# Antibody edits at the surface of prophage pi1 protein 38

The target is prophage pi1 protein 38 from Lactobacillaceae, or possibly one domain of it: MALITPQELRDELNIDDDNNELATLTSLISGATAMIKASIQMKITDDEILAVDAELYNRLIKTLATSMYYDRELSNGYSTGVRIMLTNLRSEIVGATDE

The binder is an antibody Fv whose starting chains are: VH: EVQLVESGGGLVQPGGSLRLSCAASGFTSKPNFMNWVRQAPGKGLEWVGQIYKGVDIVTTHYAESVKGRFTISRDDSKNSLYLQMNSLKTEDTAVYYCARDKAGEPGGFAYWGQGTTVTVSS VL: DIVMTQTPLSLSVTPGQPASISCKSSQSLVDIIGNNFLNWVLQKPGQSPQRLIYEASNRASGVPDRFSGSGSGTDFTLKISRVEAEDVGVYYCMQTPDDYTFGQGTKLEIK

Here is the predicted structure of the unmutated complex.
Amino acid sequence: MALITPQELRDELNIDDDNNELATLTSLISGATAMIKASIQMKITDDEILAVDAELYNRLIKTLATSMYYDRELSNGYSTGVRIMLTNLRSEIVGATDE
Amino acid sequence: EVQLVESGGGLVQPGGSLRLSCAASGFTSKPNFMNWVRQAPGKGLEWVGQIYKGVDIVTTHYAESVKGRFTISRDDSKNSLYLQMNSLKTEDTAVYYCARDKAGEPGGFAYWGQGTTVTVSS
Amino acid sequence: DIVMTQTPLSLSVTPGQPASISCKSSQSLVDIIGNNFLNWVLQKPGQSPQRLIYEASNRASGVPDRFSGSGSGTDFTLKISRVEAEDVGVYYCMQTPDDYTFGQGTKLEIK
């Protein structure tokens, strides 16, 4: 599964087909991925994260980008769902695997 | 009872090669990340590189000072981590440590080995 | 590259007295949910490093409660409430988000 595209996010949010909106969504996706990668504690790329859990990564990106689209300053902070998803994703990437 | 033991250090001339090993024992889990860290005589700690192993992906990342000269590999069937060092320089003289993660404690570098000494001199 | 700066670089302490070590990063180490990716590592004389603190304030397993970490963003502190003879060694802070850089180290000695 590939990284979510601005077009896919636009379609999911039912946003009009406008190049200015695609530029905004591109920036928000980039910001979301940067925030997530900063929380992993290890140097890692988008492709490496997608190989671990693409569904969770894309869901986390969508949630963050959507929140920032409707609330640029994140005036209500980050949801419990974001905290849980990020903690779970980090544990899959950084921790140790039982045998 | 858990243990990491490095081996393979020694004296080598500039331009030479060495292969270090790190053997893990007593662990009930395999780490996703393993790291090499070195310490030159009388100096601080310096990260050398990491290897990540996921389900279908293996990746490595290196400090700029060793890129292109050092290669990290791992063999989970032998519970071992390796560092192949080529084109060695006098500034590579150091004690080399391996380090691994612990389940339930993020941040990496939870366990460290005892170190193996590499001396690069004429 | 994130630069880690420790102060002091050397510290001489009377047994039973407190000690405090500062670590400053050139960039913020806090993530979007408030975790700080700063570790503290101790290397006792003639020994390999051992992790003391992860995520700025969590003691690693087996670390005595006289060790505590605090701080957020760019400024972090390791405190030892009552220094003991076994605490001698070099203390390093280490950031994890970008190439795992270490501070210069702080040598702690007993007076």

The site includes a hydrophobic patch (Met35, Leu64, Tyr78, Val82, Leu86), the Gln41–Ile44 loop, the helical stretch Asp47–Val52 and the C-terminal residues Arg90–Glu99. All structures and binding outcomes here are inferred by computation, not observed.

Numbering is sequential along each chain. Binder residues are marked heavy or light, and unmarked residues are the target's. Each step edits the parent sequence, meaning the best design so far.

## The Glu48 helix and the Ala38–Ser39 edge

Problem 1. Heavy Ile57 rests against Glu48 and Ala51, and light Asp31 hydrogen-bonds to Ser39. Is predicted binding worse with heavy isoleucine 57 to tyrosine and light aspartate 31 to isoleucine?

Solution. Yes, it is worse, and the start remains the parent sequence. No reliable pose emerges, but isoleucine's side chain cannot hydrogen-bond to Ser39, which may contribute.

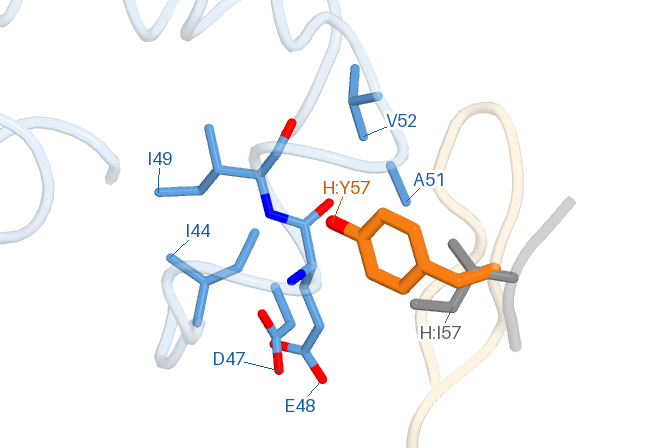
Heavy isoleucine 57 to tyrosine, overlaid on the earlier pose near Glu48 and Ala51, with the old side chain gray, the new orange and the target blue. Dashes in these pictures mark polar contacts in a single prediction; some don't hold up in repeat predictions, and the text doesn't count them.

Problem 2. Light Pro97 grazes Ala38. Does light proline 97 to glycine make a better predicted binder?

Solution. No, a poorer one, so it is dropped. Its placement is uncertain; glycine may leave the loop too flexible.

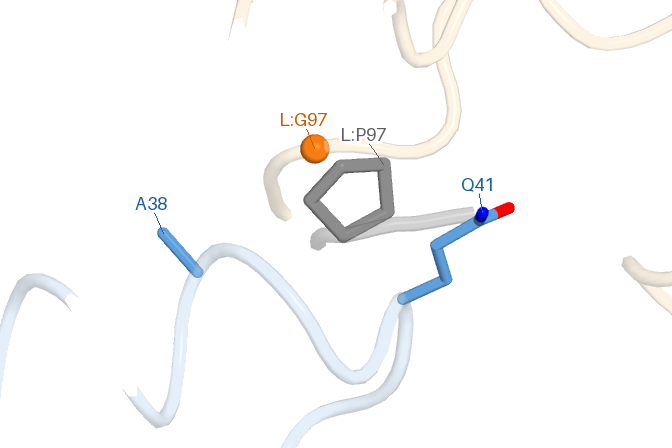
Light proline 97 to glycine, near Ala38 and Gln41.

## The C-terminal residues and their neighbours

Problem 3. Heavy Asn32 hydrogen-bonds to Thr97 and the backbone of Glu92, Ile93 and Gly95; heavy Tyr52 lies against Val52 and Ile93. Tighter or looser predicted binding after heavy asparagine 32 to arginine and heavy tyrosine 52 to arginine?

Solution. Tighter, and this becomes the parent sequence. Heavy Arg32 takes over Val52 and Ile93, while heavy Arg52 hydrogen-bonds to Gln41 and forms a salt bridge with Glu48. Positive charge plausibly suits this acidic region, though neither edit is tested alone.

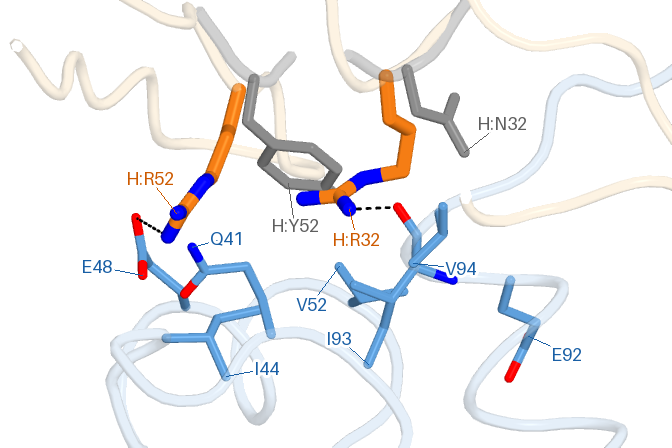
Heavy asparagine 32 and tyrosine 52 to arginine, near Gln41, Glu48 and Ile93.

Problem 4. Light Glu55 forms a salt bridge with Arg90. Is light glutamate 55 to aspartate expected to weaken binding?

Solution. No, it is about equivalent, and the parent sequence stays. The shorter side chain loses steady contact, suggesting that this bridge contributes little.

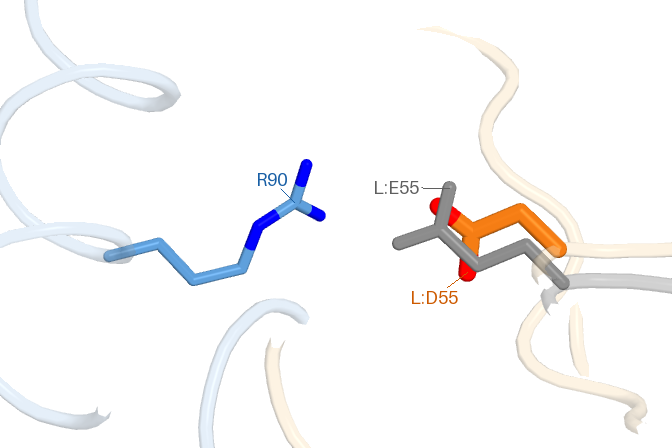
Light glutamate 55 to aspartate, near Arg90.

Problem 5. Heavy Ala103 contacts Ala96–Asp98, light Asn35 brushes Arg90, and light Asp98 touches Met42 and pairs with Lys43. Do heavy alanine 103 to histidine, light asparagine 35 to methionine and light aspartate 98 to glutamine improve modelled binding?

Solution. No, the designs are on par, so none is kept. Heavy His103 bonds backbone to backbone with Gly95, light Met35 leans on Arg90, and light Gln98 trades its salt bridge for a hydrogen bond to Ala38's backbone. Gains and losses may cancel.

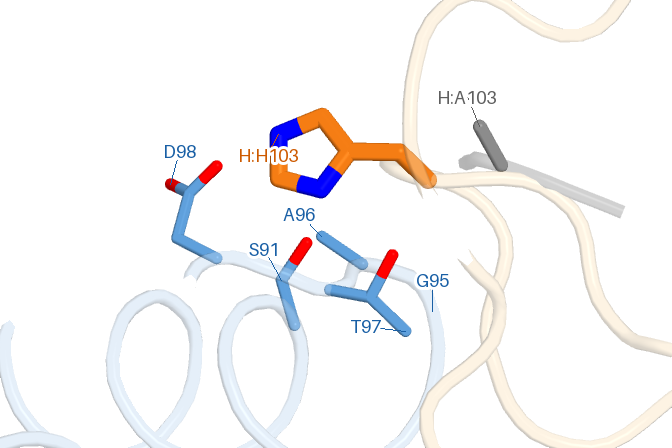
Heavy alanine 103 to histidine, near Gly95–Asp98.

## The CDR1 loops and their surroundings

Problem 6. Heavy Phe33 contacts Ile93 and Val94; light Ile32 sits among Met35, Leu64, Tyr78 and Leu86. Tighter or looser computed binding after heavy phenylalanine 33 to tyrosine and light isoleucine 32 to phenylalanine?

Solution. Neither, really, and the parent sequence stands. Heavy Tyr33 keeps the same partners, while light Phe32 also reaches Ser39 and Val82. Contacts lost along Gln41–Lys43 may offset the fuller packing.

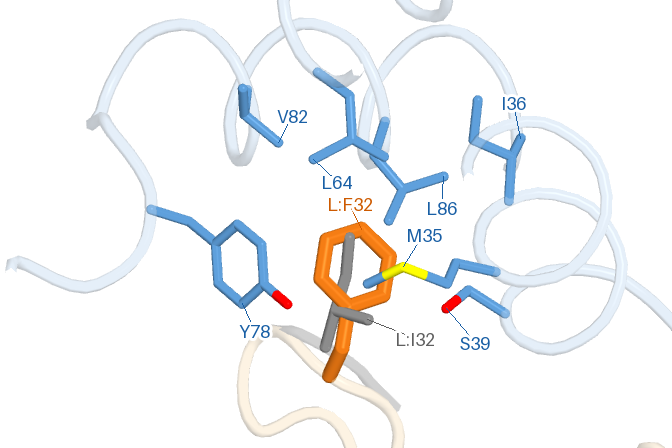
Light isoleucine 32 to phenylalanine, among Met35, Tyr78, Val82 and Leu86.

Problem 7. Heavy Ser29 touches Ala96 and Thr97, heavy Arg32 contacts Val52 and Ile93, and heavy Gly107 grazes Val94. Is predicted binding worse with the heavy edits serine 29 to tyrosine, arginine 32 to glutamate and glycine 107 to histidine?

Solution. Yes, and all are dropped. Heavy His107 engages Ile40 and Gln41, but heavy Tyr29 disengages and heavy Glu32 hardly reaches Ile93. Nearby acidic residues may repel the glutamate.

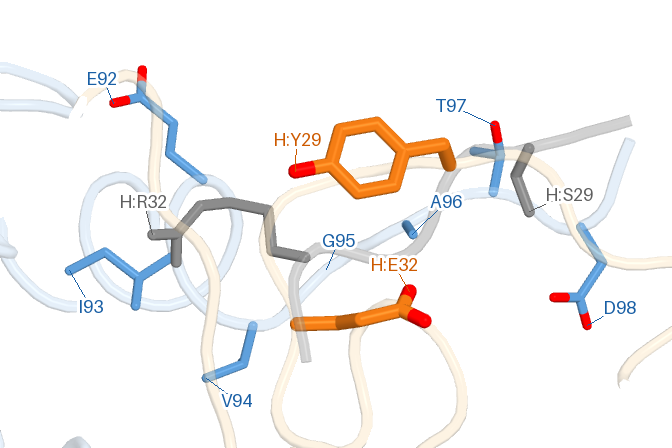
Heavy arginine 32 to glutamate and serine 29 to tyrosine, along Glu92–Asp98.

Problem 8. Light Ile33 rests on Arg83 and Leu86, its backbone hydrogen-bonding to Arg83. Does light isoleucine 33 to proline make a better predicted binder?

Solution. No, a far poorer one, so isoleucine stays. The pose is unresolved; proline may distort the loop facing the hydrophobic patch.

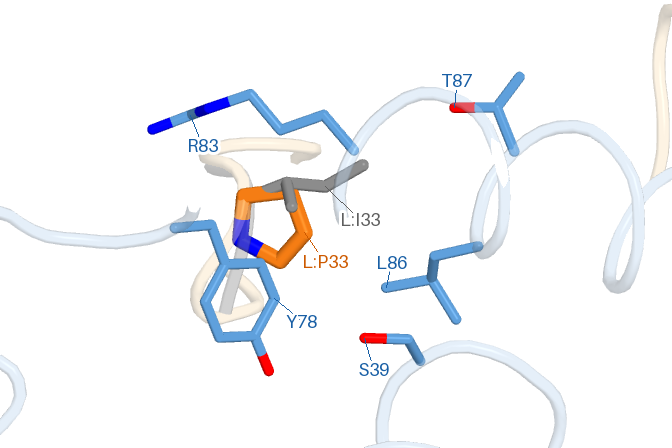
Light isoleucine 33 to proline, near Arg83 and Leu86.

Problem 9. Heavy Pro31 skims Ala96, heavy Gly54 skims Ala51 and Val52, and light Ile32 occupies the hydrophobic patch. Tighter or looser modelled binding after heavy proline 31 to leucine, heavy glycine 54 to lysine and light isoleucine 32 to valine?

Solution. Much looser, and none is kept. Valine may underfill the patch, but without a dependable structure the cause remains open.

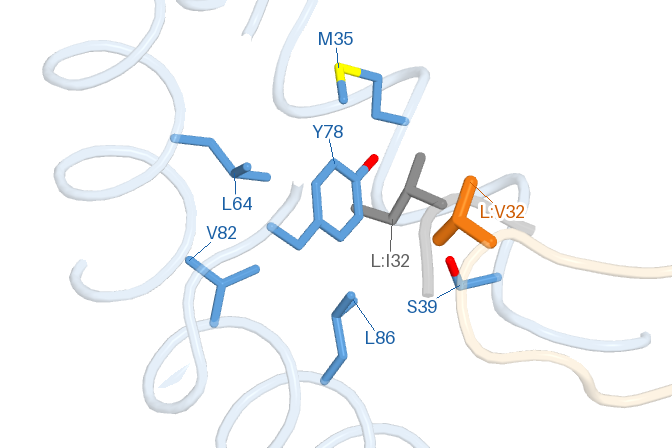
Light isoleucine 32 to valine, near Met35, Leu64 and Tyr78.

Problem 10. Heavy Pro31 grazes Ala96, heavy Thr59 hydrogen-bonds to Glu48, and light Asp31 to Ser39. Are heavy proline 31 to tryptophan, heavy threonine 59 to tyrosine and light aspartate 31 to methionine expected to worsen binding?

Solution. Yes, so the parent sequence stays. Heavy Trp31 gains nothing, heavy Tyr59 only rests against Glu48, and light Met31 scarcely meets Ser39. The lost hydrogen bonds may be responsible.

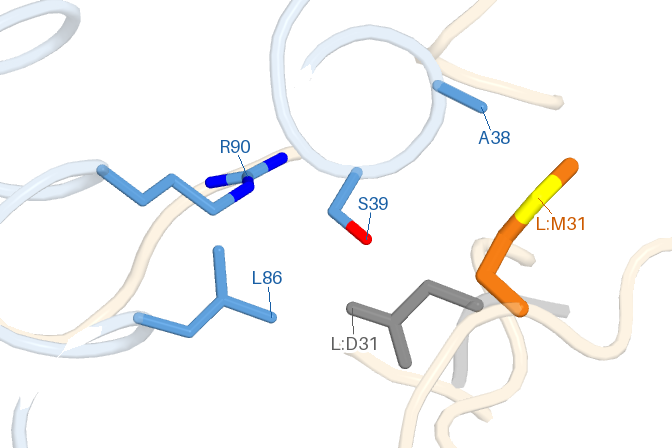
Light aspartate 31 to methionine, near Ala38 and Ser39.

Problem 11. Heavy Ala103 lies along Ala96–Asp98, and light Asp31 bonds to Ser39. Do heavy alanine 103 to valine and light aspartate 31 to isoleucine make a better predicted binder?

Solution. No, a much poorer one, which is discarded. It cannot be placed reliably; removing Ser39's polar partner is again a possible cause.

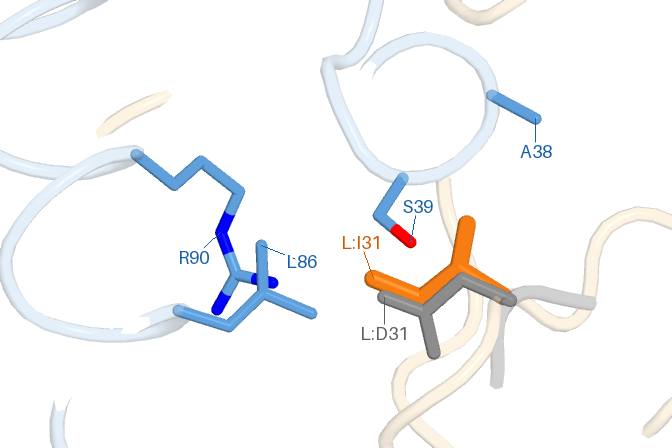
Light aspartate 31 to isoleucine, near Ser39 and Arg90.

Problem 12. Heavy Ser29 touches Ala96 and Thr97, heavy Val55 bonds backbone to backbone with Ala51, and heavy Asp101 brushes Val94. Tighter or looser computed binding after the heavy edits serine 29 to threonine, valine 55 to methionine and aspartate 101 to alanine?

Solution. Neither, really, so none is carried forward. The new residues retain the Ala96, Ala51 and Val94 contacts, which probably depend little on these side-chain differences.

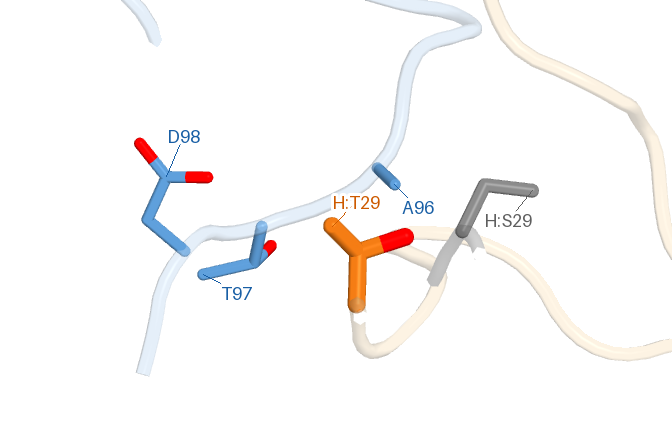
Heavy serine 29 to threonine, near Ala96 and Thr97.

Problem 13. Heavy Ser29 meets Ala96 and Thr97, heavy Arg32 meets Val52 and Ile93, and light Asp31 bonds to Ser39. Is predicted binding worse with heavy serine 29 to threonine, heavy arginine 32 to lysine and light aspartate 31 to tryptophan?

Solution. Yes, far worse, and the variant is dropped. No trustworthy pose emerges. Threonine is tolerated in step 12, so suspicion falls on the lysine or the bulky tryptophan.

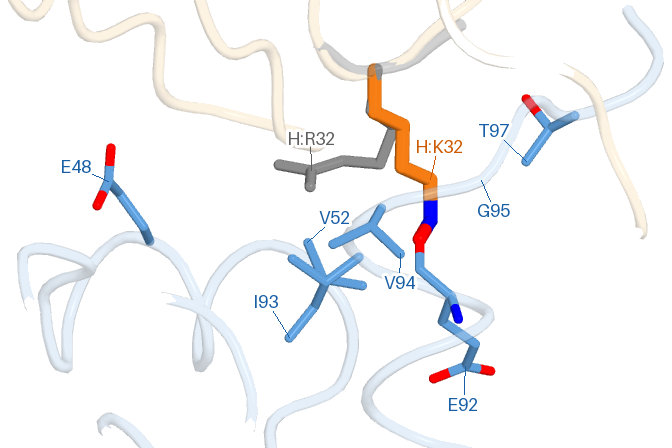
Heavy arginine 32 to lysine, near Val52, Glu92 and Ile93.

## Around the Gln41–Ile44 loop

Problem 14. Heavy Phe33 lies against Ile93 and Val94. Does heavy phenylalanine 33 to tyrosine alone make a better modelled binder?

Solution. No, a poorer one, so phenylalanine stays. The ring's unchanged partners offer no explanation, though light Asp99 loses its Gln41 hydrogen bond. The result suggests that light Phe32 compensates for this edit in step 6.

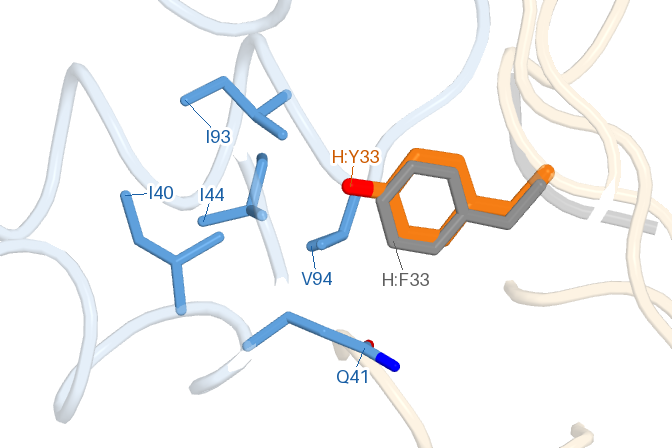
Heavy phenylalanine 33 to tyrosine, near Gln41, Ile93 and Val94.

Problem 15. Light Phe37 contacts Ser39 and Arg90; light Pro97 touches Met42 and shares a backbone hydrogen bond with it. Tighter or looser predicted binding after light phenylalanine 37 to asparagine and light proline 97 to tyrosine?

Solution. Much looser, and neither is kept. The arrangement is uncertain, but lost aromatic packing or crowding by tyrosine could contribute.

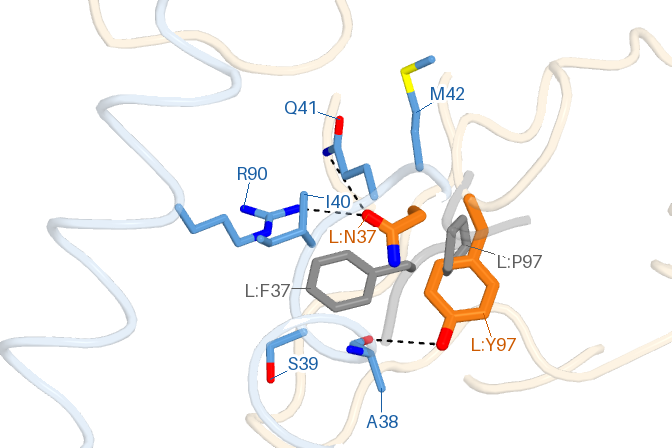
Light proline 97 to tyrosine and phenylalanine 37 to asparagine, near Ser39, Met42 and Arg90.

Problem 16. Heavy Gly54 hardly reaches Ala51 and Val52. Is heavy glycine 54 to isoleucine expected to worsen binding?

Solution. No, it is far better and becomes the parent sequence. Heavy Ile54 settles against Glu48, while heavy Phe33 gains Gln41 and heavy Trp47 gains Met42. The added hydrocarbon probably fills a gap and shifts the overall fit.

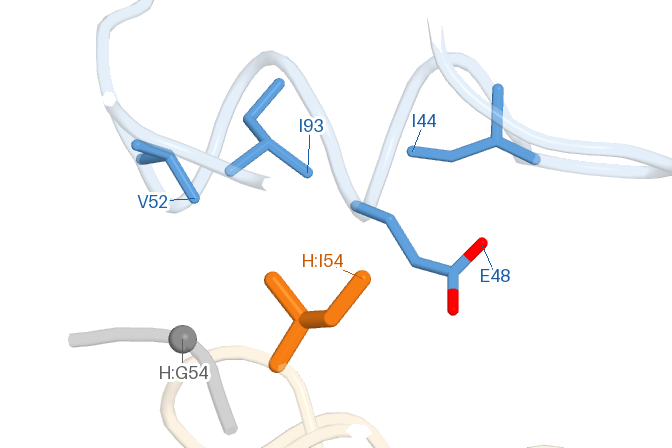
Heavy glycine 54 to isoleucine, near Ile44, Glu48 and Val52.

## The hydrophobic patch and nearby backbone

Problem 17. Heavy Gln50 brushes Gln41 and Met42, heavy Arg52 now hydrogen-bonds to the Met42 and Lys43 backbone, and light Ile32 contacts Met35, Tyr78 and Leu86. Do heavy glutamine 50 to proline, heavy arginine 52 to isoleucine and light isoleucine 32 to valine improve predicted binding?

Solution. No, it is far poorer, and all are dropped. Heavy Pro50 makes no lasting contact, heavy Ile52 only grazes Glu48, and light Val32 retains just Tyr78. Lost hydrogen bonds and thinner packing may both matter.

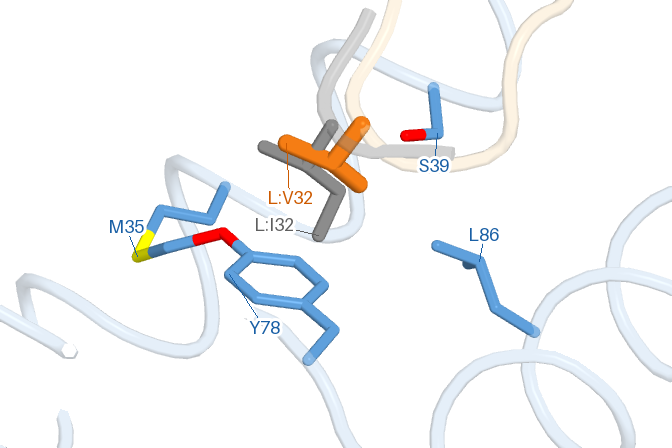
Light isoleucine 32 to valine, near Met35, Tyr78 and Leu86.

Problem 18. Heavy Asp101 touches Gly95 and bonds to Ala96's backbone, light Ile32 contacts Met35, Tyr78 and Leu86, and light Pro97 now skims Met42. Tighter or looser computed binding after heavy aspartate 101 to asparagine, light isoleucine 32 to phenylalanine and light proline 97 to arginine?

Solution. Tighter, and all are kept. Heavy Asn101 preserves the Ala96 bond, light Phe32 adds Leu64, Val82 and a hydrogen bond from its backbone to Tyr78, and light Arg97 bonds to Ala38's backbone. Filling the patch plausibly helps, though no edit is isolated.

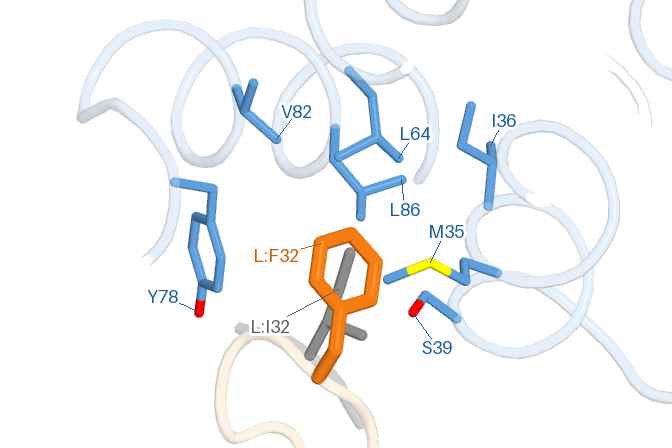
Light isoleucine 32 to phenylalanine, among Leu64, Tyr78 and Val82.

## What the target wants from a binder

Step 18 gives the best design, predicted to bind far better than the start: VH: EVQLVESGGGLVQPGGSLRLSCAASGFTSKPRFMNWVRQAPGKGLEWVGQIRKIVDIVTTHYAESVKGRFTISRDDSKNSLYLQMNSLKTEDTAVYYCARNKAGEPGGFAYWGQGTTVTVSS VL: DIVMTQTPLSLSVTPGQPASISCKSSQSLVDFIGNNFLNWVLQKPGQSPQRLIYEASNRASGVPDRFSGSGSGTDFTLKISRVEAEDVGVYYCMQTRDDYTFGQGTKLEIK

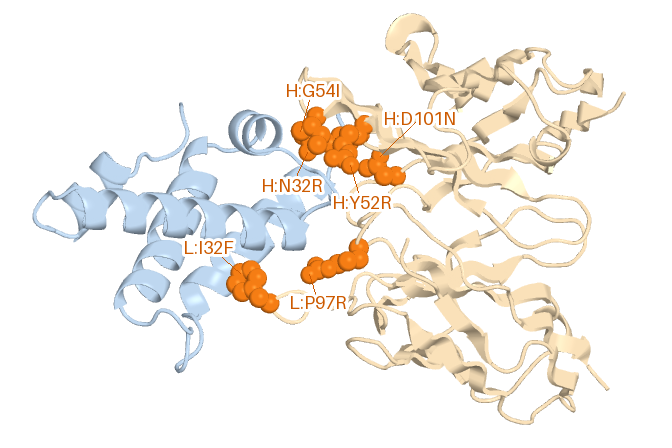
The whole complex, with the target pale blue, the binder pale orange and side chains differing from the start as orange spheres.

On the heavy chain, the predictions favor arginines at 32 and 52, which combine hydrogen bonds to the target's backbone with salt bridges to Asp98 and Glu48 respectively. Single edits support isoleucine over glycine at heavy 54 and phenylalanine over tyrosine at heavy 33.

On the light chain, they favor light Phe32 and light Ile33 on the hydrophobic patch, with light Asp31 and light Phe37 at Ser39. Light Arg97 and heavy Asn101 supply further hydrogen bonds to the target's backbone.

The predictions disfavor proline at light 33 and glycine at light 97. Hydrophobic replacements for light Asp31, valine at light 32, and loss of light Phe37 or either heavy arginine also accompany poorer predicted binding, though always alongside other edits.